Client: My target is a DUF721 domain-containing protein from Corticibacter populi: MRLEQIVQRSPLLAQLAQQAGQAARLLELVRPLLPVALRSTVQAGPVEGEQWCLIVPNSAAAAKLRHLSPDLLAHLQAHWQAQRAASAPGQDPASALPTLPRITQLRLRIGSAQGQPPVAGEQK

The starting minibinder is: SENWRLDWIAEVLSEGLKLKDEMSREDFMRIFRFDMNHAEFRLERNPNYKREALEKLLSIFREFAEKYDDEEAKRILRDLARKVERRIESQ

Folding the sequences together gives this model.
């Protein structure tokens, strides 16, 4: 049974699972452009409109990702354009993944590192 | 107003308990982390939640931290509870 079929039992969870899957697919598109040190530590946050939130573990990671943002946005735009061109008649909708949204802005948020032990001051 | 963050959080956590054994831990925790990160983001960007709403949210996070067996899920819920508690204390 596929994850989407399981969460369809709750309309709320189905919506949230779809949002999580969409964000994960966006992250996989940009992950190869990230420095190796960031590839495992950046998390996909939500999409709101044309803005996509990326969650980073600290301010140094945020600064690096901010520097990369124009390249990441150009890559996402290129994929979005290719996706539109590939929406030709005859696509099998039963096997097709939902189209990814257009992203024109990245929002960076410093979040708690998952799996990292808590420390005094709770920085991260 | 958007009710998904405050009124639906108990529903999300309750439905997660019902469905967690029907999927792999990897799949469940991916969705759980995304949902809790989303809740944390909204909490941080909405400084004007009323005290009653924050107290309800605190009790929800604490209740479900006891109900989930997974230690990472418990830690995430306890961290969120602590964040809500600090918000209440700052009012």
């Amino acid at each position: 049974m596929r994850l989407e079929q399981i969460v369809q039992r709750s309309p709320l969870l189905a919506q949230l699972a779809q949002q999580a899957g969409q964000a994960a697919r966006l992250l996989e598109l940009v992950r190869p452009l990230l420095p190796v040190a960031l590839r495992s530590t950046v998390q996909a946050g939500p999409v709101e409109g044309e803005q996509w939130c990326l969650i980073v573990p600290n301010s140094a990671a945020a600064a690096k990702l901010r520097h990369l943002s124009p390249d990441l946005l150009a890559h996402l735009q290129a994929h979005w354009q290719a996706q539109r061109a590939a929406s030709a008649p005859g696509q099998d909708p039963a096997s097709a993944l939902p189209t990814l949204p257009r992203i024109t802005q990245l929002r960076l948020r410093i979040g708690s590192a998952q799996g990292q032990p808590p420390v005094a001051g709770e920085q991260k | 107003s958007e009710n998904w963050r405050l009124d639906w959080i108990a529903e999300v956590l309750s439905e997660g308990l019902k469905l967690k054994d029907e999927m792999s831990r990897e799949d469940f925790m991916r969705i759980f982390r995304f949902d809790m990160n989303h809740a944390e983001f909204r909490l941080e960007r909405n400084p004007n939640y009323k005290r009653e709403a924050l107290e309800k949210l605190l009790s929800i996070f604490r209740e479900f931290a006891e109900k989930y067996d997974d230690e990472e899920a418990k830690r995430i819920l306890r961290d969120l509870a602590r964040k809500v508690e600090r918000r209440i204390e700052s009012q």

Where does it sit?

Consultant: Binder helix 1 and the following loop lie along a hydrophobic helical surface formed by target L3, I6, L12, L13 and L16. Binder helix 2 runs from there, past target A20 and A23, to strands bearing P46, I55 and R109. All structures and binding effects we discuss are computed predictions, not measurements.

Client: What does E11D/D27S/I76V do to the binder?

Consultant: It is predicted to be very harmful. Originally binder E11 lies against target L12, D27 meets target L3, and I76 is peripheral. All three side chains shrink, possibly costing packing, but the variant cannot be placed reliably, so the cause is unclear.

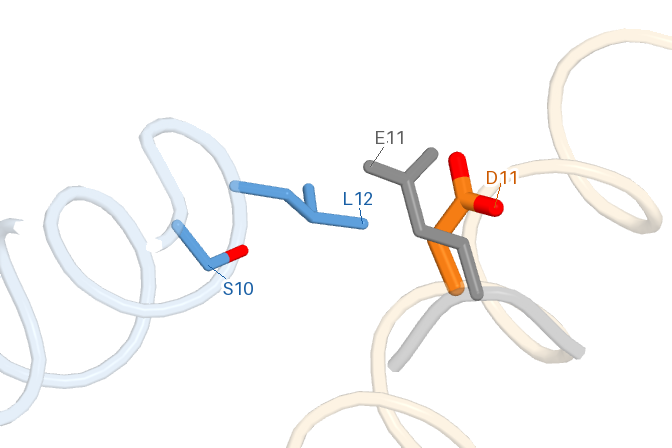
E11D near target S10 and L12, overlaid on the earlier pose, with the old side chain gray, the new one orange and target residues blue. Here and below, any dashes link polar atoms that lie close in one sampled model; only those that persist from model to model count as bonds in the text.

Client: And M23E/R75E?

Consultant: Computed binding goes down sharply, and the binder's position becomes uncertain. Its loop residue M23 normally covers target L3 and I6, whereas R75 only skims the target's tail. A charge against those hydrocarbon side chains is the likelier problem.

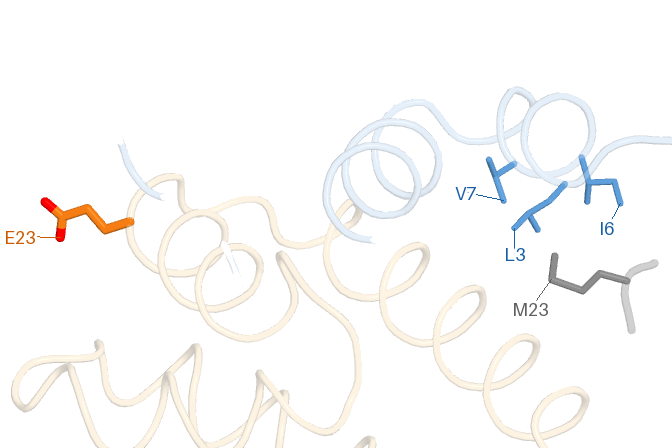
M23E overlaid on the earlier pose, beside target L3, I6 and V7.

Client: How about V12L/E22Y/H38R?

Consultant: Predicted affinity decreases, with no dependable model of the complex. In the starting binder, V12 nestles against target L12 and L16, E22 pairs with target R9, and H38 rests on target P46. The larger replacements may crowd these spots.

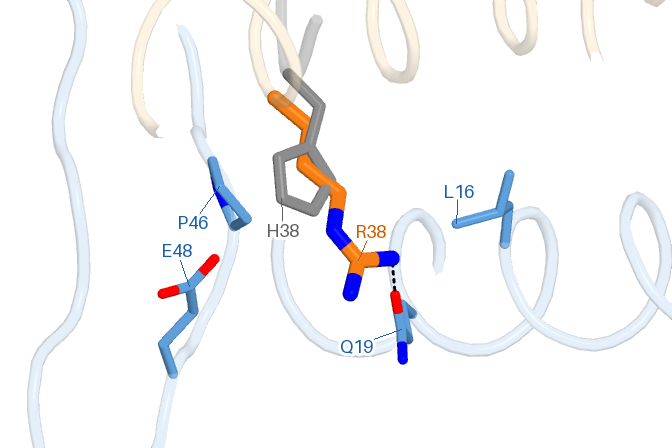
H38R among target L16, Q19, P46 and E48.

Client: What happens with V12E/D27M?

Consultant: The pair is predicted to be strongly deleterious. No clear binding arrangement emerges. Methionine seems a reasonable neighbor for target L3, so I suspect the glutamate, which brings a charge to the nonpolar patch of target L12 and L16.

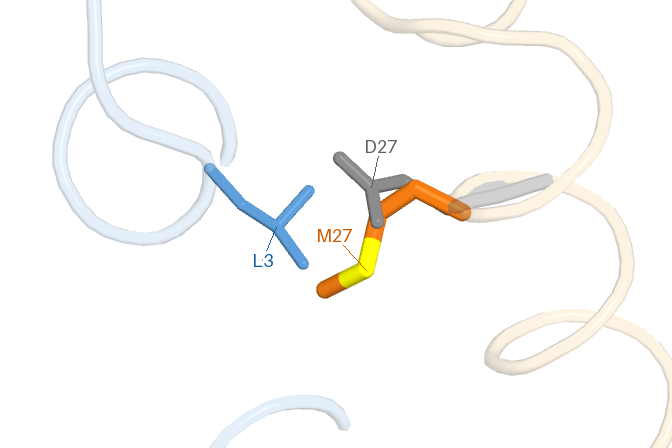
D27M beside target L3, overlaid on the earlier pose.

Client: And E15K/E22S/E44D/R75L?

Consultant: Computed binding falls steeply. Binder E15 lies by target S10 and L13, while E22 and E44 form salt bridges with target R9 and R109. Removing or shortening these acids could weaken attraction to an arginine-rich site, though the modelled complex is too uncertain to tell.

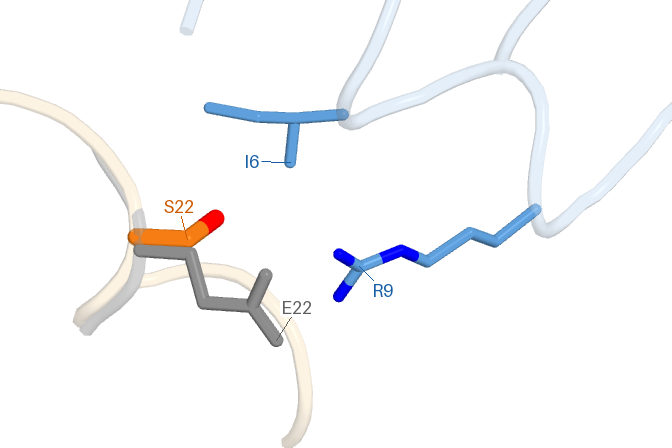
E22S overlaid on the earlier pose, near target I6 and R9.

Client: What about L19Y/H38S?

Consultant: Predicted affinity increases greatly, making this the reference for further substitutions. In helix 1, L19 reaches only target I6, but tyrosine also spans S10 and L13. Binder S38 keeps the contact with target P46 using less bulk, and binder W8 gains a hydrogen bond to target Q15. Broader coverage by the ring may explain the gain, but serine could contribute too.

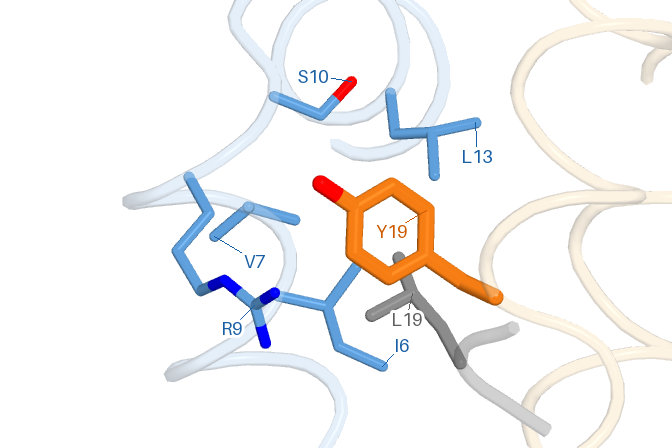
L19Y with target I6, V7, R9, S10 and L13.

Client: What does R30F/I31L/F41Y/R45K add to that?

Consultant: This helix 2 set is predicted to be beneficial and becomes the reference. Where R30 only grazes target L3, phenylalanine covers target A20 and A24, whose small side chains leave room for a ring. Binder L31 extends to target A17. The hydroxyl of Y41 hydrogen-bonds to target E48, and K45 forms a salt bridge with that acid, whereas R45 sits near the like-charged target R107. Any of these could help.

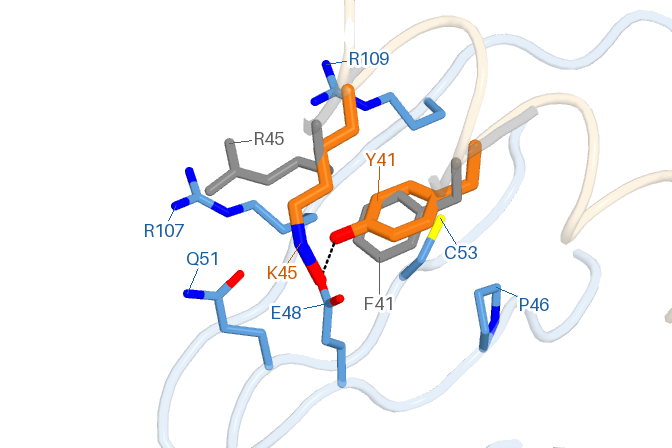
F41Y and R45K with target P46, E48, Q51, C53, R107 and R109.

Client: How does E15D/L31D/F34V fare?

Consultant: It is predicted to be severely harmful, and no trustworthy placement remains. Binder E15 normally hydrogen-bonds to target S10, L31 touches target L3, L16 and A17, and F34 fills the space between the target's helix and its G45 and P46. Aspartate at 31 probably buries a charge, while valine at 34 may leave a cavity.

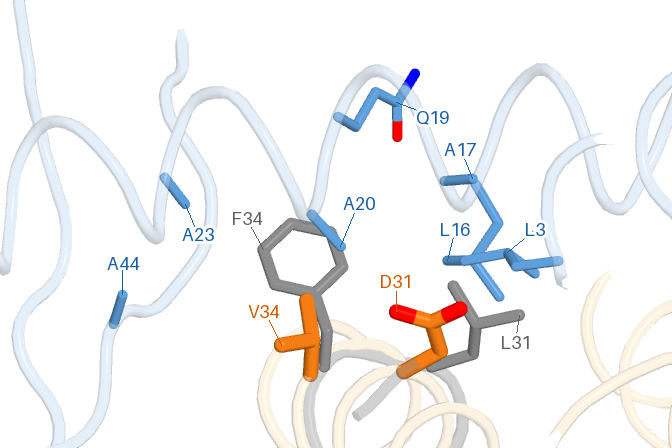
F34V and L31D overlaid on the earlier pose, near target L3, L16, A17, A20 and A23.

Client: And D35A/M36V/D79G/E89A?

Consultant: These are predicted to be neutral, so the reference stays. Binder A35 meets target L16 just as aspartate does. V36 picks up target A113, the backbone of G79 hydrogen-bonds to target S112, and position 89 stays out of contact. Losses at binder E15 and Y19 may offset those additions.

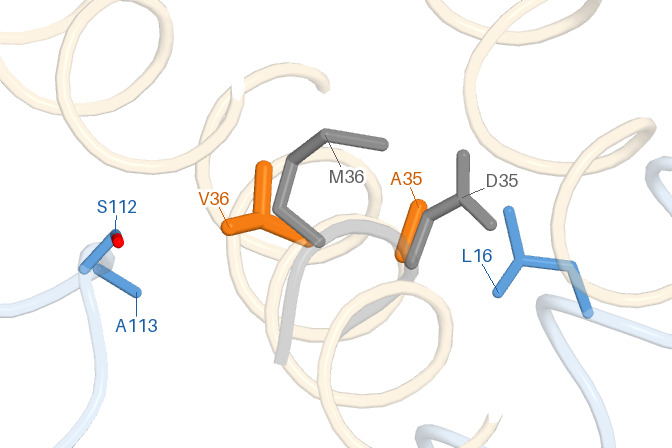
D35A and M36V near target L16, S112 and A113.

Client: What about E22K/D35A/N46S?

Consultant: The variant is predicted to be harmless, though no improvement. Binder K22 gives up the salt bridge to target R9 and the backbone hydrogen bond to target M1. A35 still touches target L16, and position 46 makes no lasting contact. The loop's ion pair therefore looks dispensable here.

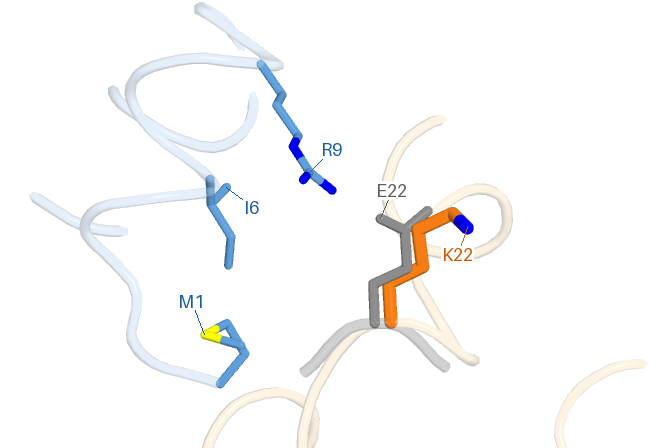
E22K near target M1, I6 and R9.

Client: And E22Q/K45E/R75A?

Consultant: Computed binding stays about level, so the reference is unchanged. Binder Q22 keeps its hold on target M1 but not R9, and A75 leaves the target's tail. Reversing the charge at 45 trades target E48 for R107 and R109, while binder Y41 loses its hydrogen bond. With both charges nearby, position 45 can apparently find a partner either way.

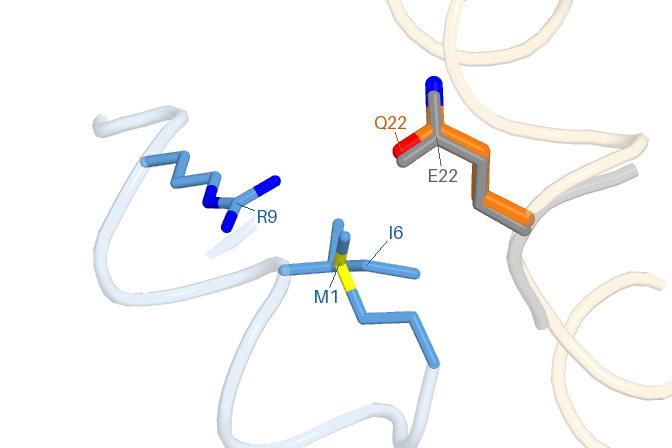
E22Q beside target M1, I6 and R9.

Client: What comes of G16L/R42Y/D79G?

Consultant: Computed binding goes up, and this is the new reference. Binder G16 scarcely reaches target L13, whereas leucine settles against it and generally suits a helix better. Positions 42 and 79 remain marginal contacts, and binder W8 regains target Q15 and Q19. Filling the gap at 16 is a plausible explanation, though it isn't tested alone.

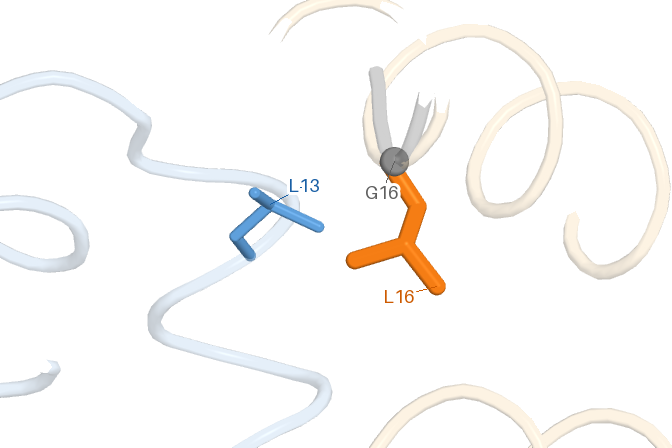
G16L beside target L13.

Client: How about F34L/N37Q?

Consultant: Predicted affinity decreases sharply. Binder L34 keeps most of the ring's neighbors but loses target A23. The longer Q37 retains target Q43 and I55 but drops the hydrogen bond to the backbone of target A44. This central region seems to need a precise fit, which even conservative substitutions can disturb.

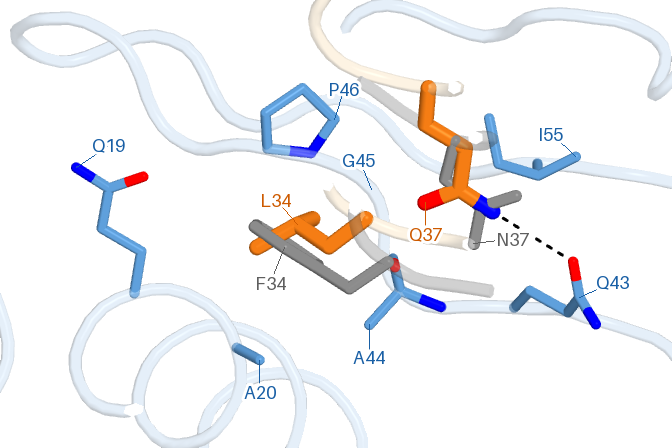
F34L and N37Q among target Q19, A20, Q43, A44, G45, P46 and I55.

Client: And L16I/K83P?

Consultant: The pair is predicted to be neutral and isn't carried forward. Isoleucine shifts the contact from target L13 to target L16, still pairing hydrocarbon with hydrocarbon. In binder helix 4, proline removes the hydrogen bond from K83 to target S112, suggesting that this edge contact matters little.

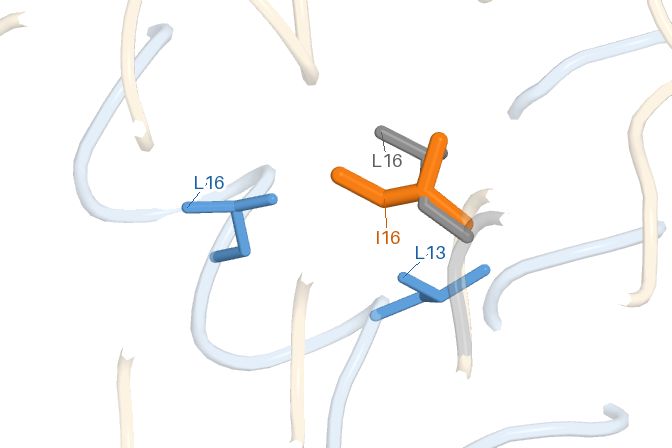
L16I with target L13 and L16.

Client: What does F30W/L31F/N37L/Y41N do?

Consultant: It is predicted to be deleterious. Binder W30 trades target A24 for A17, and F31 adds target L3 and L13. However, L37 cannot hydrogen-bond to target Q43 or A44, and N41 loses target E48, C53 and R109, despite a new hydrogen bond to R107. The losses along the strands may outweigh the extra helical contact.

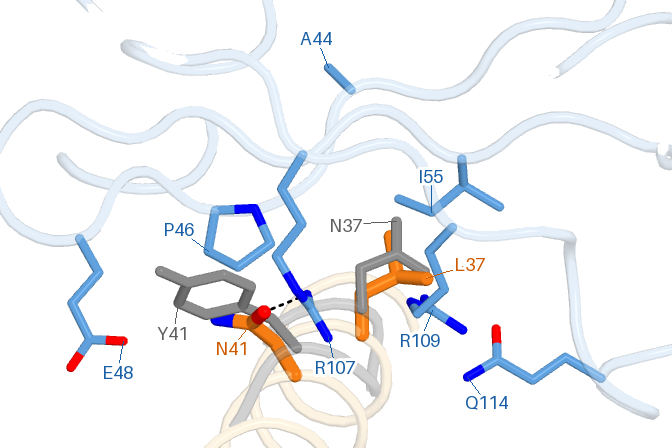
Y41N and N37L near target A44, P46, E48, I55, R107 and R109.

Client: And E15K/Y41L/Y42W/R75Q?

Consultant: Computed binding goes down. Binder K15 loses the hydrogen bond to target S10 and only brushes L12 and L13. L41 preserves much of the tyrosine's packing but has no hydroxyl for target E48. W42 and Q75 contribute little contact, so I suspect positions 15 and 41.

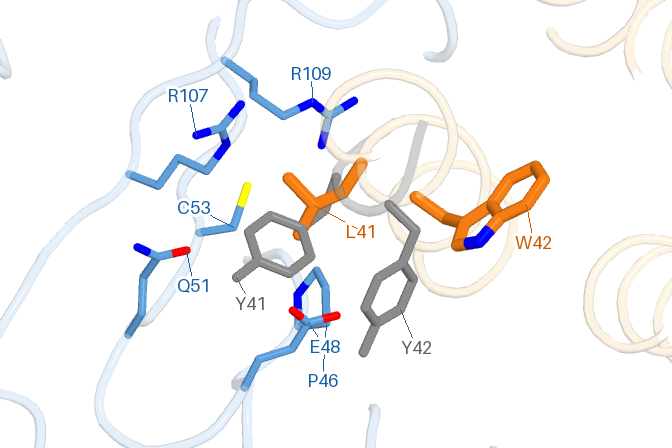
Y41L and Y42W with target P46, E48, Q51, C53, R107 and R109.

Client: What about R5Y/E11Y/F34L/R75Y?

Consultant: This is predicted to be harmful. Binder Y11 gains target L12 and Y75 reaches target Q114 and P117, but Y5 forfeits a salt bridge to target E48. L34 loses target A23 and P46, and binder W8 lets go of target Q15 and Q19. Added rings at the margins apparently don't make up for these losses.

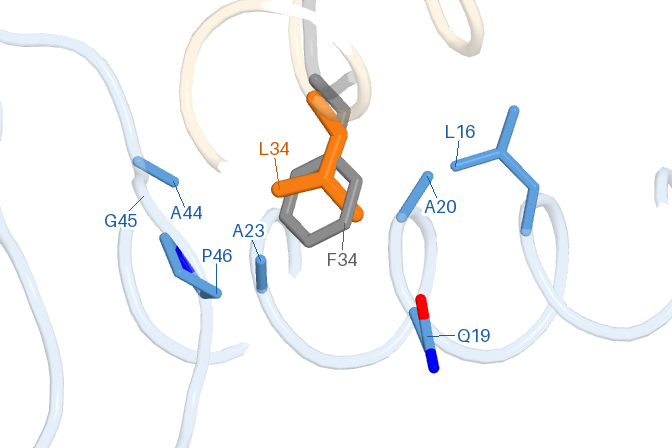
F34L among target L16, Q19, A20, A23, G45 and P46.

Client: And Y19E/D27K/E44R/R75K?

Consultant: Predicted affinity drops heavily, and the variant finds no convincing position. Glutamate replaces the ring covering target I6, S10 and L13, K27 reverses a charge beside target L3, and R44 could repel target R109. R75K is a mild, peripheral change, so the others are likelier causes.

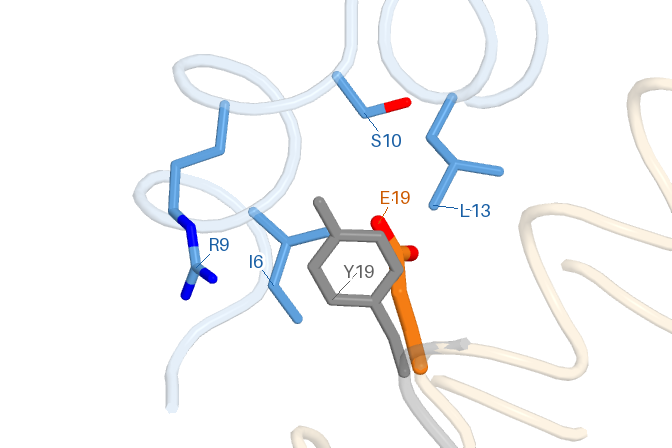
Y19E overlaid on the earlier pose, with target I6, R9, S10 and L13.

Client: Which design comes out best overall?

Consultant: The one carrying G16L/L19Y/R30F/I31L/H38S/F41Y/R42Y/R45K/D79G. It is predicted to bind far better than the start, with a confidently modelled interface. Its sequence is: SENWRLDWIAEVLSELLKYKDEMSREDFMFLFRFDMNSAEYYLEKNPNYKREALEKLLSIFREFAEKYDDEEAKRILRGLARKVERRIESQ

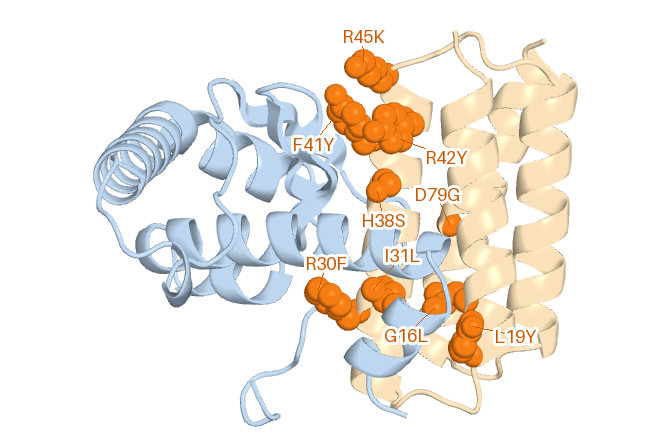
The whole final complex, with the target pale blue, the binder pale orange and side chains that differ from the start as orange spheres.

Client: So what does this target want from a binder?

Consultant: Substitutions always come in groups, so individual roles are inferred. The predictions favor continuous hydrophobic cover over the target's helical surface, supplied by binder W8, V12, leucine or isoleucine at 16, Y19, M23, F30 and L31. At the center they favor phenylalanine at 34, spanning target A23 and P46, with a small serine at 38.

They also favor well-placed hydrogen bonds: binder E15 to target S10, N37 to target Q43 and the A44 backbone, and Y41 to target E48. Binder positions 22, 35, 45 and 83 look more tolerant. Avoid charges at 12, 19, 23 and 31, smaller side chains at 34, and replacements that break the hydrogen bonds at 15, 37 and 41.